# Shaping a minibinder against an HD domain-containing protein

The target was an HD domain-containing protein from Eubacteriales, possibly a single domain of it: MSEAAKVLNDILTDDLEEAIDHGILVSKLAYLLAKEAGCEEDFCYTMSNAGLVHDIGKLRLGKYLYASDRNTMIVEEMKYIRMHSDIGFDILKKYGYNDEVLNAILYHHENYDGSGYPQNLKGNQIPLGARILRICDVYAALISDRRYRCCYQKEAAIQLMIEEVKNFDMKLFLHFLGIIYTEPFKEIDHYASEVNKKGFTWKNILHDGTY

The starting design was a 94-residue minibinder: MGKIKRTIKKGRRKLKKAGASQEVMDIFDVGIDYNEAKFGDPNLTSSEGYLNFIDLLEILQKALPLLKTKEARKILFNFVRELVQALKEFLRSL

Co-folded model of the target and the binder:
Amino acid sequence: MSEAAKVLNDILTDDLEEAIDHGILVSKLAYLLAKEAGCEEDFCYTMSNAGLVHDIGKLRLGKYLYASDRNTMIVEEMKYIRMHSDIGFDILKKYGYNDEVLNAILYHHENYDGSGYPQNLKGNQIPLGARILRICDVYAALISDRRYRCCYQKEAAIQLMIEEVKNFDMKLFLHFLGIIYTEPFKEIDHYASEVNKKGFTWKNILHDGTY
Amino acid sequence: MGKIKRTIKKGRRKLKKAGASQEVMDIFDVGIDYNEAKFGDPNLTSSEGYLNFIDLLEILQKALPLLKTKEARKILFNFVRELVQALKEFLRSL
Repeated sequence: MSEAAKVLNDILTDDLEEAIDHGILVSKLAYLLAKEAGCEEDFCYTMSNAGLVHDIGKLRLGKYLYASDRNTMIVEEMKYIRMHSDIGFDILKKYGYNDEVLNAILYHHENYDGSGYPQNLKGNQIPLGARILRICDVYAALISDRRYRCCYQKEAAIQLMIEEVKNFDMKLFLHFLGIIYTEPFKEIDHYASEVNKKGFTWKNILHDGTY
Repeated sequence: MGKIKRTIKKGRRKLKKAGASQEVMDIFDVGIDYNEAKFGDPNLTSSEGYLNFIDLLEILQKALPLLKTKEARKILFNFVRELVQALKEFLRSL
């Protein structure tokens, strides 16, 4: 295998690992937020499932991101990235996921003010599950190390979310703010911190019960 | 390639002990068969290996909504992480 191919394999498998860790983080957050919002336990598990698999379409787009070193393709790459919710919807529909999961995933990039995608849904036109995922997805991304950006500290992440609060359902965001200092939430923050250290193991996370 | 199969078998055994249904066991058996059919090719490229692994994940994720206990779901999460590590080792060996 050429050296260039080895570097590309490392990038692709690191992206896969990041997507899996992100899905677990969103799964944990979405469960807690749904529970705080007063949702039935079955719906909280539905949100946990939706959180885990919400970026599955992104994994299929990996071959297009394989060529992300081509600057002339940046616009097309952005278009493909926005398609991940549609691709994820199609994959999970094929495997028999229910409409609550499917719609949560399809619309999880919609913004409450109508500025999101794929359909510019506004307010309560956006399914409840998608509104929950939106908040959890943004927080999870901010507190996670990325290839080209260090994680934010919790308080900085919250401040950034407040600056963009028009993207979120305000009732759900107030519920989210209500849980950020609870013990289950601190365990999720600890999980994210351990993932950022790159030495963290699944065994330690599962054993301490933070799910 | 051998480590991916062993990881699937280990996850299957742990889920069975945790009370997972026969349907979950059947999904994992499909995953084992898929692994043997696709990762055994001596001419497999890294790109093909990655795409085959994404297919494997899509097969195995069918088990997720069938897991009814917190214990079984924790086993699945650990299993997926171990499986990704097995893929990394496999691709590095090519």

The binder's third and fourth helices lay across a mostly helical site. There the target offered a nonpolar stretch that included Leu12, Leu16, Ile20, Ile24, Leu52 and Leu59, along with charged residues such as Glu17, Asp21, Lys28 and Arg60, and the rings of Tyr95 and Tyr97.

All structures and effects on binding described here were computed, and none was tested by experiment. Each round made replacements in the working design, the best variant up to that point, and was judged against it.

## The inner face of helix 4

Round 1 tried Val84Arg, at a binder valine that rested against the target's Leu16 and Glu17. The replacement was predicted to be severely damaging. No reliable model of the complex emerged, so the reason is an inference: a long, charged arginine probably fitted poorly beside Leu16, even with an acidic partner nearby.

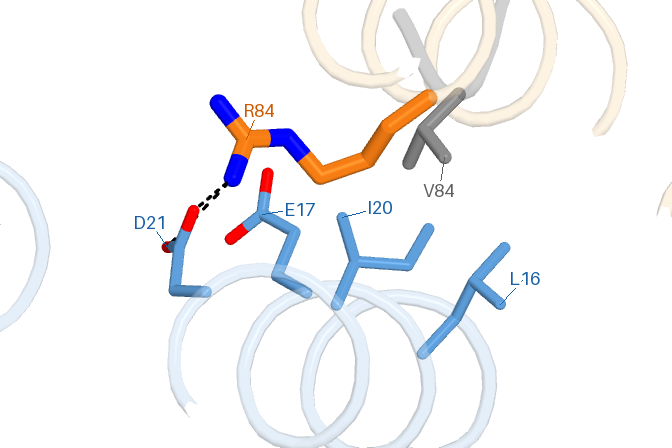
Val84Arg beside target Leu16, Glu17, Ile20 and Asp21, with the old side chain in gray, the new one in orange and target residues in blue. Here and below, any dashes link polar atoms that lie close in one sampled model; a bond that most other predictions lack is treated as absent in the text.

In round 2, Phe77Val replaced a binder ring that lay against the target's Ile24 and Leu52. This variant underperformed badly in silico and could not be placed on the target with confidence. Valine is also hydrophobic, but it was probably too short to span those two side chains.

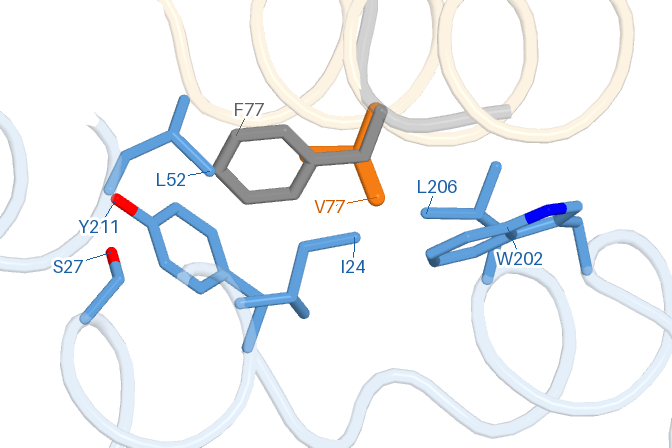
Phe77Val, laid onto the earlier design's pose, near target Ile24, Ser27 and Leu52.

## Along helix 3 and the tip of helix 4

Round 3 combined Gln61Asn + Leu91Glu. The binder's Gln61 leaned on and hydrogen-bonded to target Tyr97, while its Leu91 only grazed target Met1, Asn9 and Thr13. The pair was predicted to be highly deleterious, and its binding position was uncertain. A shorter amide may have missed Tyr97, or the new charge may have been unwelcome, but the two effects could not be separated.

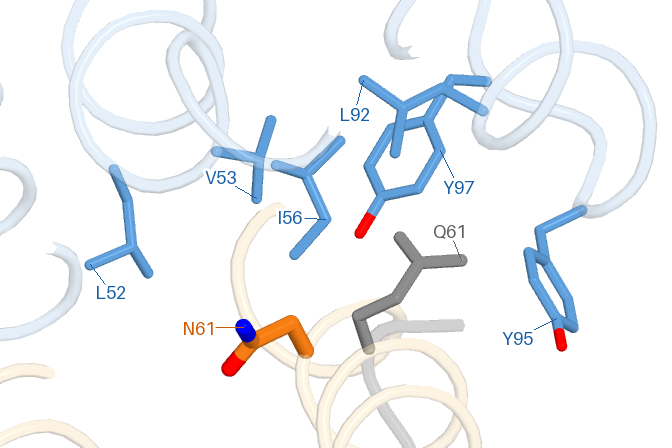
Gln61Asn with target Leu52, Val53, Tyr95 and Tyr97.

Tyr50Leu followed in round 4. The binder's tyrosine covered target Leu12 and Leu16 and made a hydrogen bond to the backbone of target Leu59. Leucine was predicted to be very harmful, leaving no dependable structure of the complex. It has neither a broad ring nor a hydroxyl, which suggests that hydrophobicity alone was insufficient here.

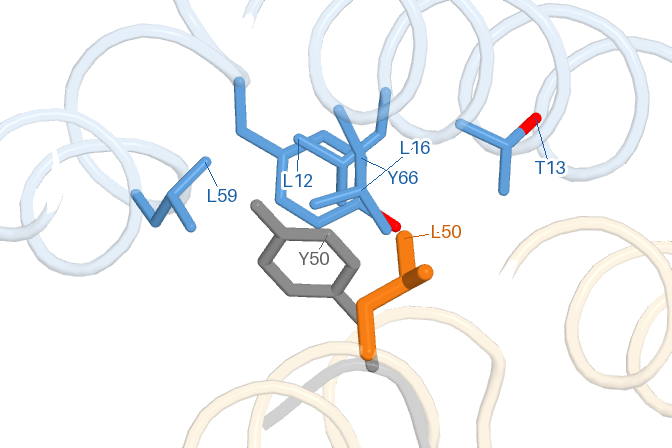
Tyr50Leu, superimposed on the earlier pose, near target Leu12, Leu16 and Leu59.

Round 5 tested Glu58Val + Leu64Ala. Binder Glu58 formed a salt bridge with target Arg60 and touched target Ile91 and Tyr95, while binder Leu64 sat against target Asn49 and Leu52. In silico, the variant underperformed by a wide margin, with no convincing placement. Losing a charge pair, losing nonpolar bulk, or both could have been responsible.

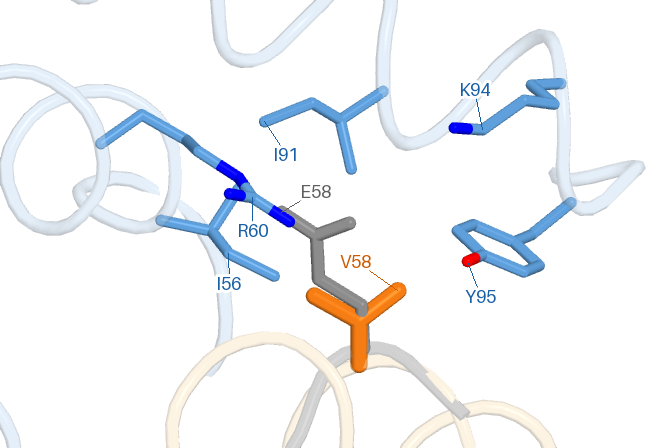
Glu58Val, overlaid on the earlier pose, with target Arg60, Ile91 and Tyr95.

## Around the target's Ile24 and Lys28

Round 6 returned to the binder ring beside target Ile24 and Leu52 with Phe77His. The change was predicted to be strongly deleterious, and the bound arrangement was unresolved. Histidine is aromatic too, but its smaller, much more polar ring was probably a poor match for these hydrocarbon side chains.

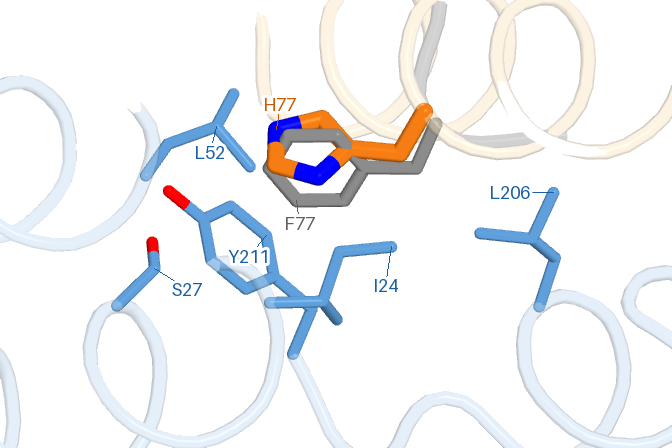
Phe77His, set onto the earlier pose, near target Ile24, Ser27 and Leu52.

Glu58Ile + Phe77Tyr, in round 7, altered both the binder's salt bridge to target Arg60 and its contact with target Ile24 and Leu52. Together they were predicted to be very damaging. Without a trustworthy complex or separate tests on this background, neither the branched isoleucine nor the added hydroxyl could be singled out.

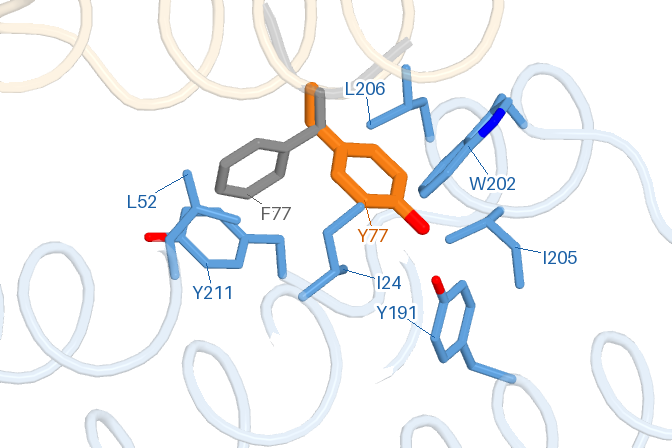
Phe77Tyr, laid onto the earlier pose, with target Ile24, Leu52 and Tyr191.

Round 8, still built on the starting sequence, tried Lys74Glu at a binder lysine that had no lasting contact with the target. The variant greatly outperformed the start in silico and became the working design. Glu74 formed a salt bridge with target Lys28. Binder Phe77 now touched that lysine as well, and binder Leu51 met target Lys63. Reversing the charge likely turned an idle position into an attraction that helped seat helix 4.

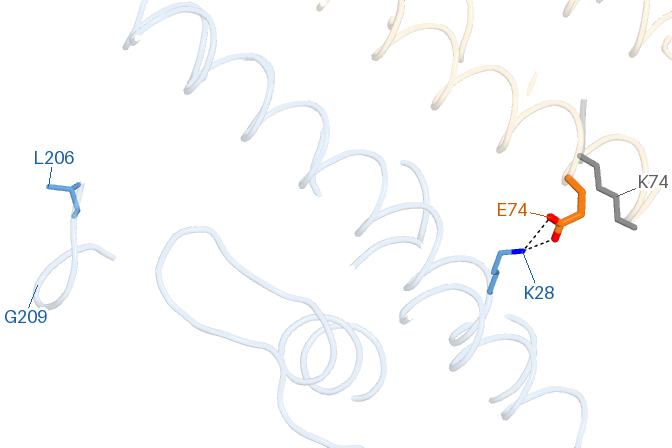
Lys74Glu with target Lys28, Leu206 and Gly209.

In round 9, Glu74Val replaced the glutamate paired with target Lys28. This was predicted to be harmful, so Glu74 stayed. Valine found no consistent partner, and binder Phe77 also lost touch with Lys28. That supported the idea that the negative charge itself mattered, beyond simply removing a lysine.

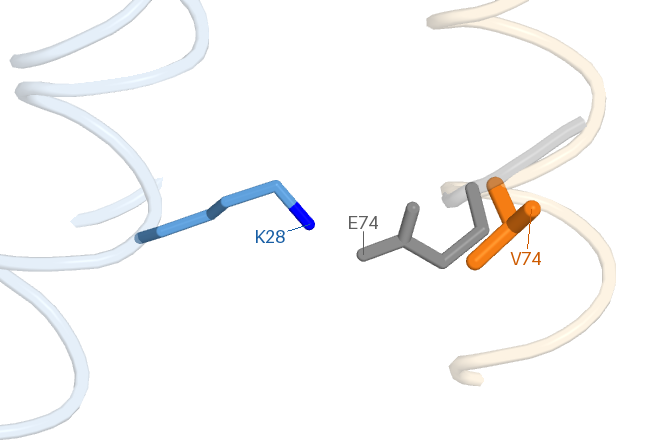
Glu74Val next to target Lys28.

## Near the target's N-terminus

Round 10 introduced Ser46Phe, where the binder's serine hydrogen-bonded to target Asn9. The replacement was predicted to be beneficial and joined Glu74 in the working design. The new ring spread over target Asn9, Leu12 and Thr13, although binder Val84 lost its contact with target Leu16. Burying more surface probably outweighed the loss of a hydrogen bond that water could also supply.

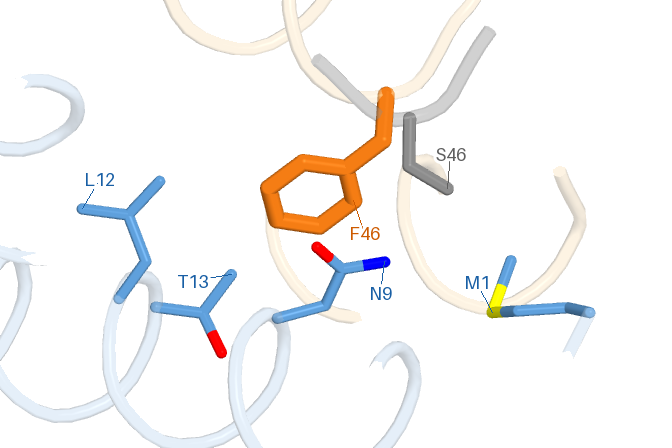
Ser46Phe beside target Met1, Asn9, Leu12 and Thr13.

## Between the target's Ile24 and Ser48

Phe77Ile came in round 11, when the binder's ring was touching target Ile24, Lys28 and Leu52. It underperformed the working design in silico. Isoleucine kept only the Ile24 contact, and binder Lys88 lost its salt bridge to target Asp14. Like valine, this branched side chain seemed to lack the ring's reach.

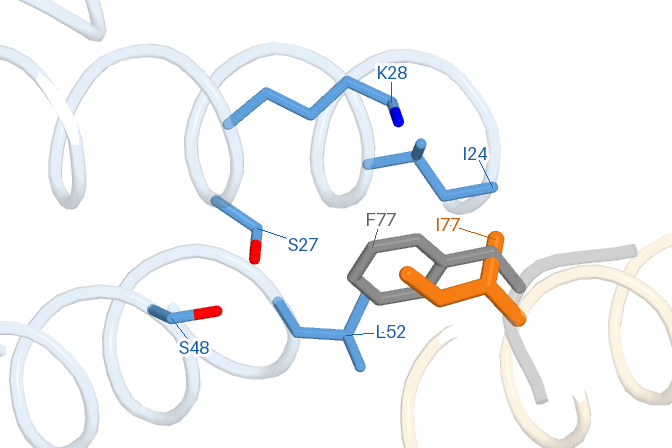
Phe77Ile with target Ile24, Lys28 and Leu52.

Round 12 applied Phe77Tyr alone to the same ring and the same target neighbors. The effect was predicted to be neutral, and Phe77 was retained. Tyrosine preserved the old contacts, touched target Ser27 and hydrogen-bonded to target Ser27 and Ser48. Binder Lys68 also gained a backbone hydrogen bond to target Tyr45.

The new bonds may only have repaid the cost of stripping water from the hydroxyl. The result also cast suspicion on Glu58Ile in round 7, though the working design had changed since then.

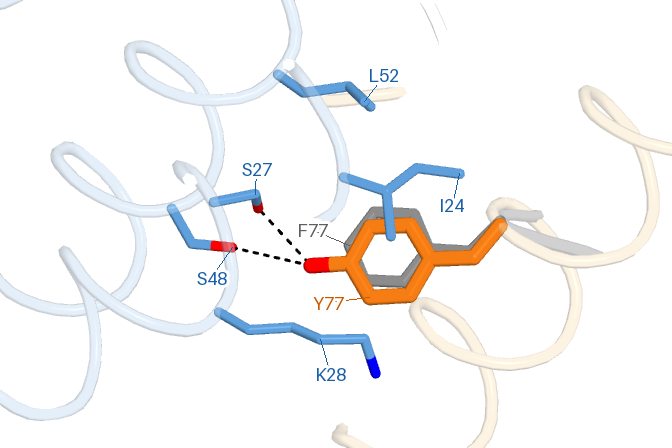
Phe77Tyr among target Ile24, Ser27, Lys28, Ser48 and Leu52.

Round 13 paired Phe77Met + Arg81Glu. Besides the ring against target Ile24, Lys28 and Leu52, this replaced a binder arginine that formed a salt bridge with target Asp21, touched target Ile24 and Tyr191, and lay near the like charge of target Lys198. The combination was predicted to be severely harmful, and no clear binding mode remained. Glutamate may have repelled Asp21, and flexible methionine may have been a poor substitute for a ring, but their shares were unknown.

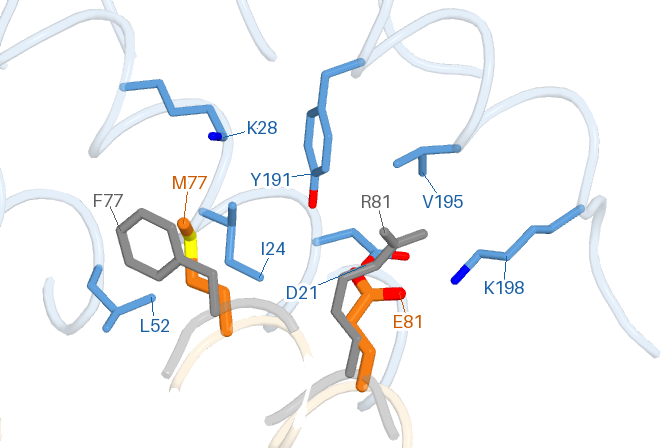
Phe77Met + Arg81Glu, overlaid on the earlier pose, near target Asp21, Ile24, Leu52 and Lys198.

In round 14 came Leu57Glu + Arg73Tyr. Binder Leu57 lightly brushed target Leu16, Ile20 and Leu59, while binder Arg73 lay along target Tyr45 and hydrogen-bonded to target Ser48 and Asn49. The variant heavily underperformed in silico and could not be positioned reliably. A carboxylate among nonpolar residues could have been costly, as could giving up arginine's hydrogen bonds.

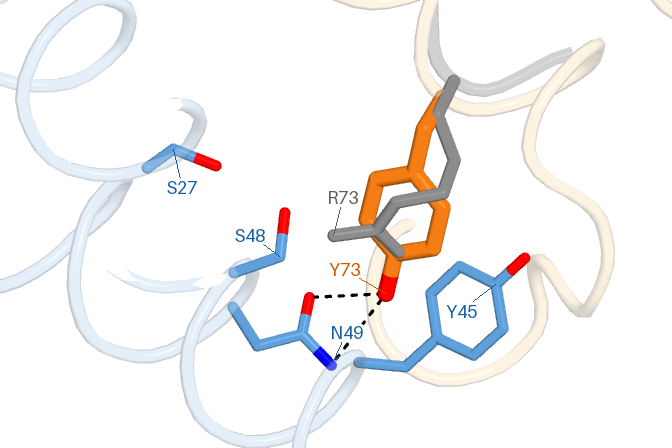
Arg73Tyr with target Ser27, Tyr45, Ser48 and Asn49.

## From the target's Leu16 to Tyr95

Round 15 tried Tyr50Ile on the binder tyrosine that contacted target Leu12, Leu16 and the Leu59 backbone. Isoleucine was predicted to be deleterious, and Tyr50 was kept. The new side chain touched target Tyr66 instead of the old partners. Taken with the leucine result, this suggested a need for tyrosine's ring, its hydroxyl, or both.

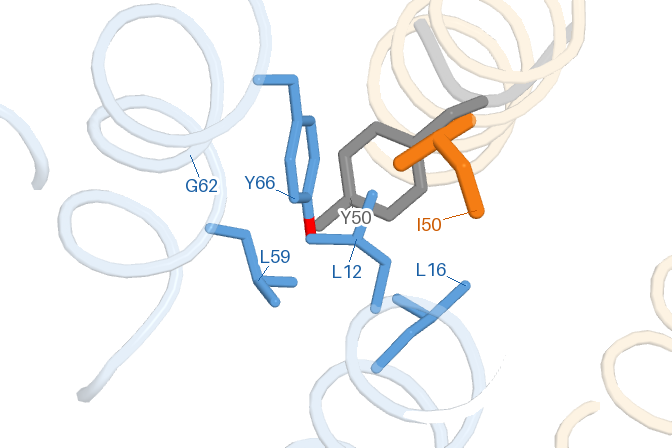
Tyr50Ile near target Leu12, Leu16, Leu59 and Tyr66.

Round 16 combined Glu58Ala + Val80Leu. Binder Glu58 was paired with target Arg60, touched target Ile91 and Tyr95, and hydrogen-bonded to that tyrosine, while binder Val80 rested on target Ile20. The pair was predicted to be advantageous and entered the working design.

Ala58 tucked against target Tyr95 and made a backbone hydrogen bond to target Tyr97, and Leu80 reached target Leu52. Binder Ile54 gained contact with target Ile56, and binder Asp55 touched and hydrogen-bonded to Tyr95, while binder Gln61 let go of Tyr97. A small alanine may have allowed helix 3 to resettle as leucine filled space beside Leu52, but neither replacement was tested alone.

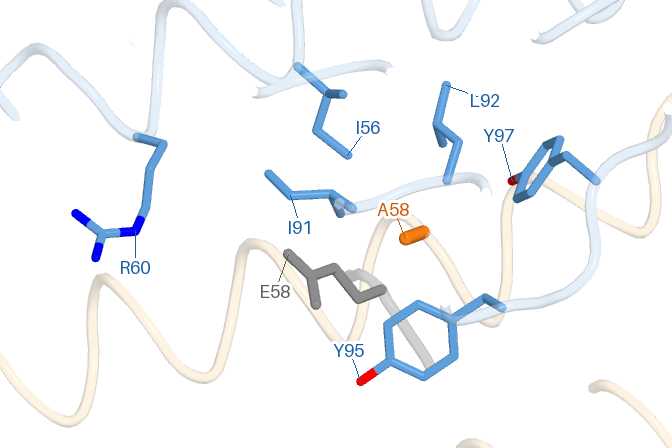
Glu58Ala with target Ile56, Arg60, Tyr95 and Tyr97.

## The whole interface

The best design overall carried Ser46Phe + Glu58Ala + Lys74Glu + Val80Leu. It far outperformed the starting design in silico, and its interface was modeled with confidence.

Its sequence was: MGKIKRTIKKGRRKLKKAGASQEVMDIFDVGIDYNEAKFGDPNLTFSEGYLNFIDLLAILQKALPLLKTKEAREILFNFLRELVQALKEFLRSL

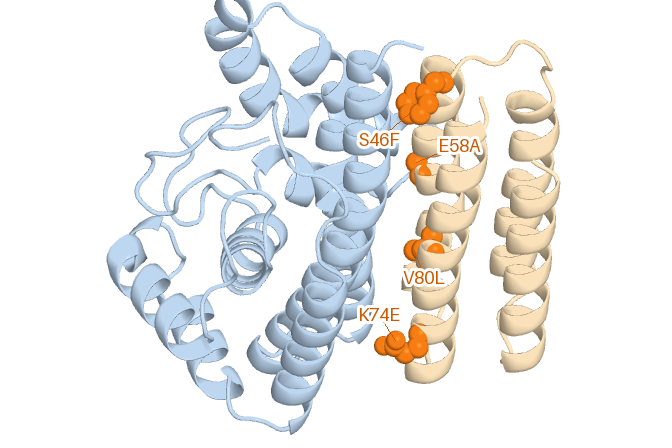
The final complex, with the target in pale blue, the binder in pale orange and side chains that differ from the start as orange spheres.

The predictions favored large aromatic side chains over the target's nonpolar stretch: binder Phe46 near target Leu12, binder Tyr50 across target Leu12 and Leu16, and phenylalanine or tyrosine at binder position 77 against target Ile24. They also favored alanine at binder position 58 together with leucine at 80, and keeping the compact Val84 beside target Leu16.

Around that core, the predictions favored complementary charges, most clearly binder Glu74 opposite target Lys28. In the final model, binder Lys88 also paired with target Asp14 and Glu17, although that position was never varied.

On the binder, the predictions argued against valine, isoleucine or histidine at 77, leucine or isoleucine at 50, lysine or valine at 74, and arginine at 84. Glutamate at 57, 81 or 91 and branched residues at 58 also deserve caution, though they appeared only alongside other replacements.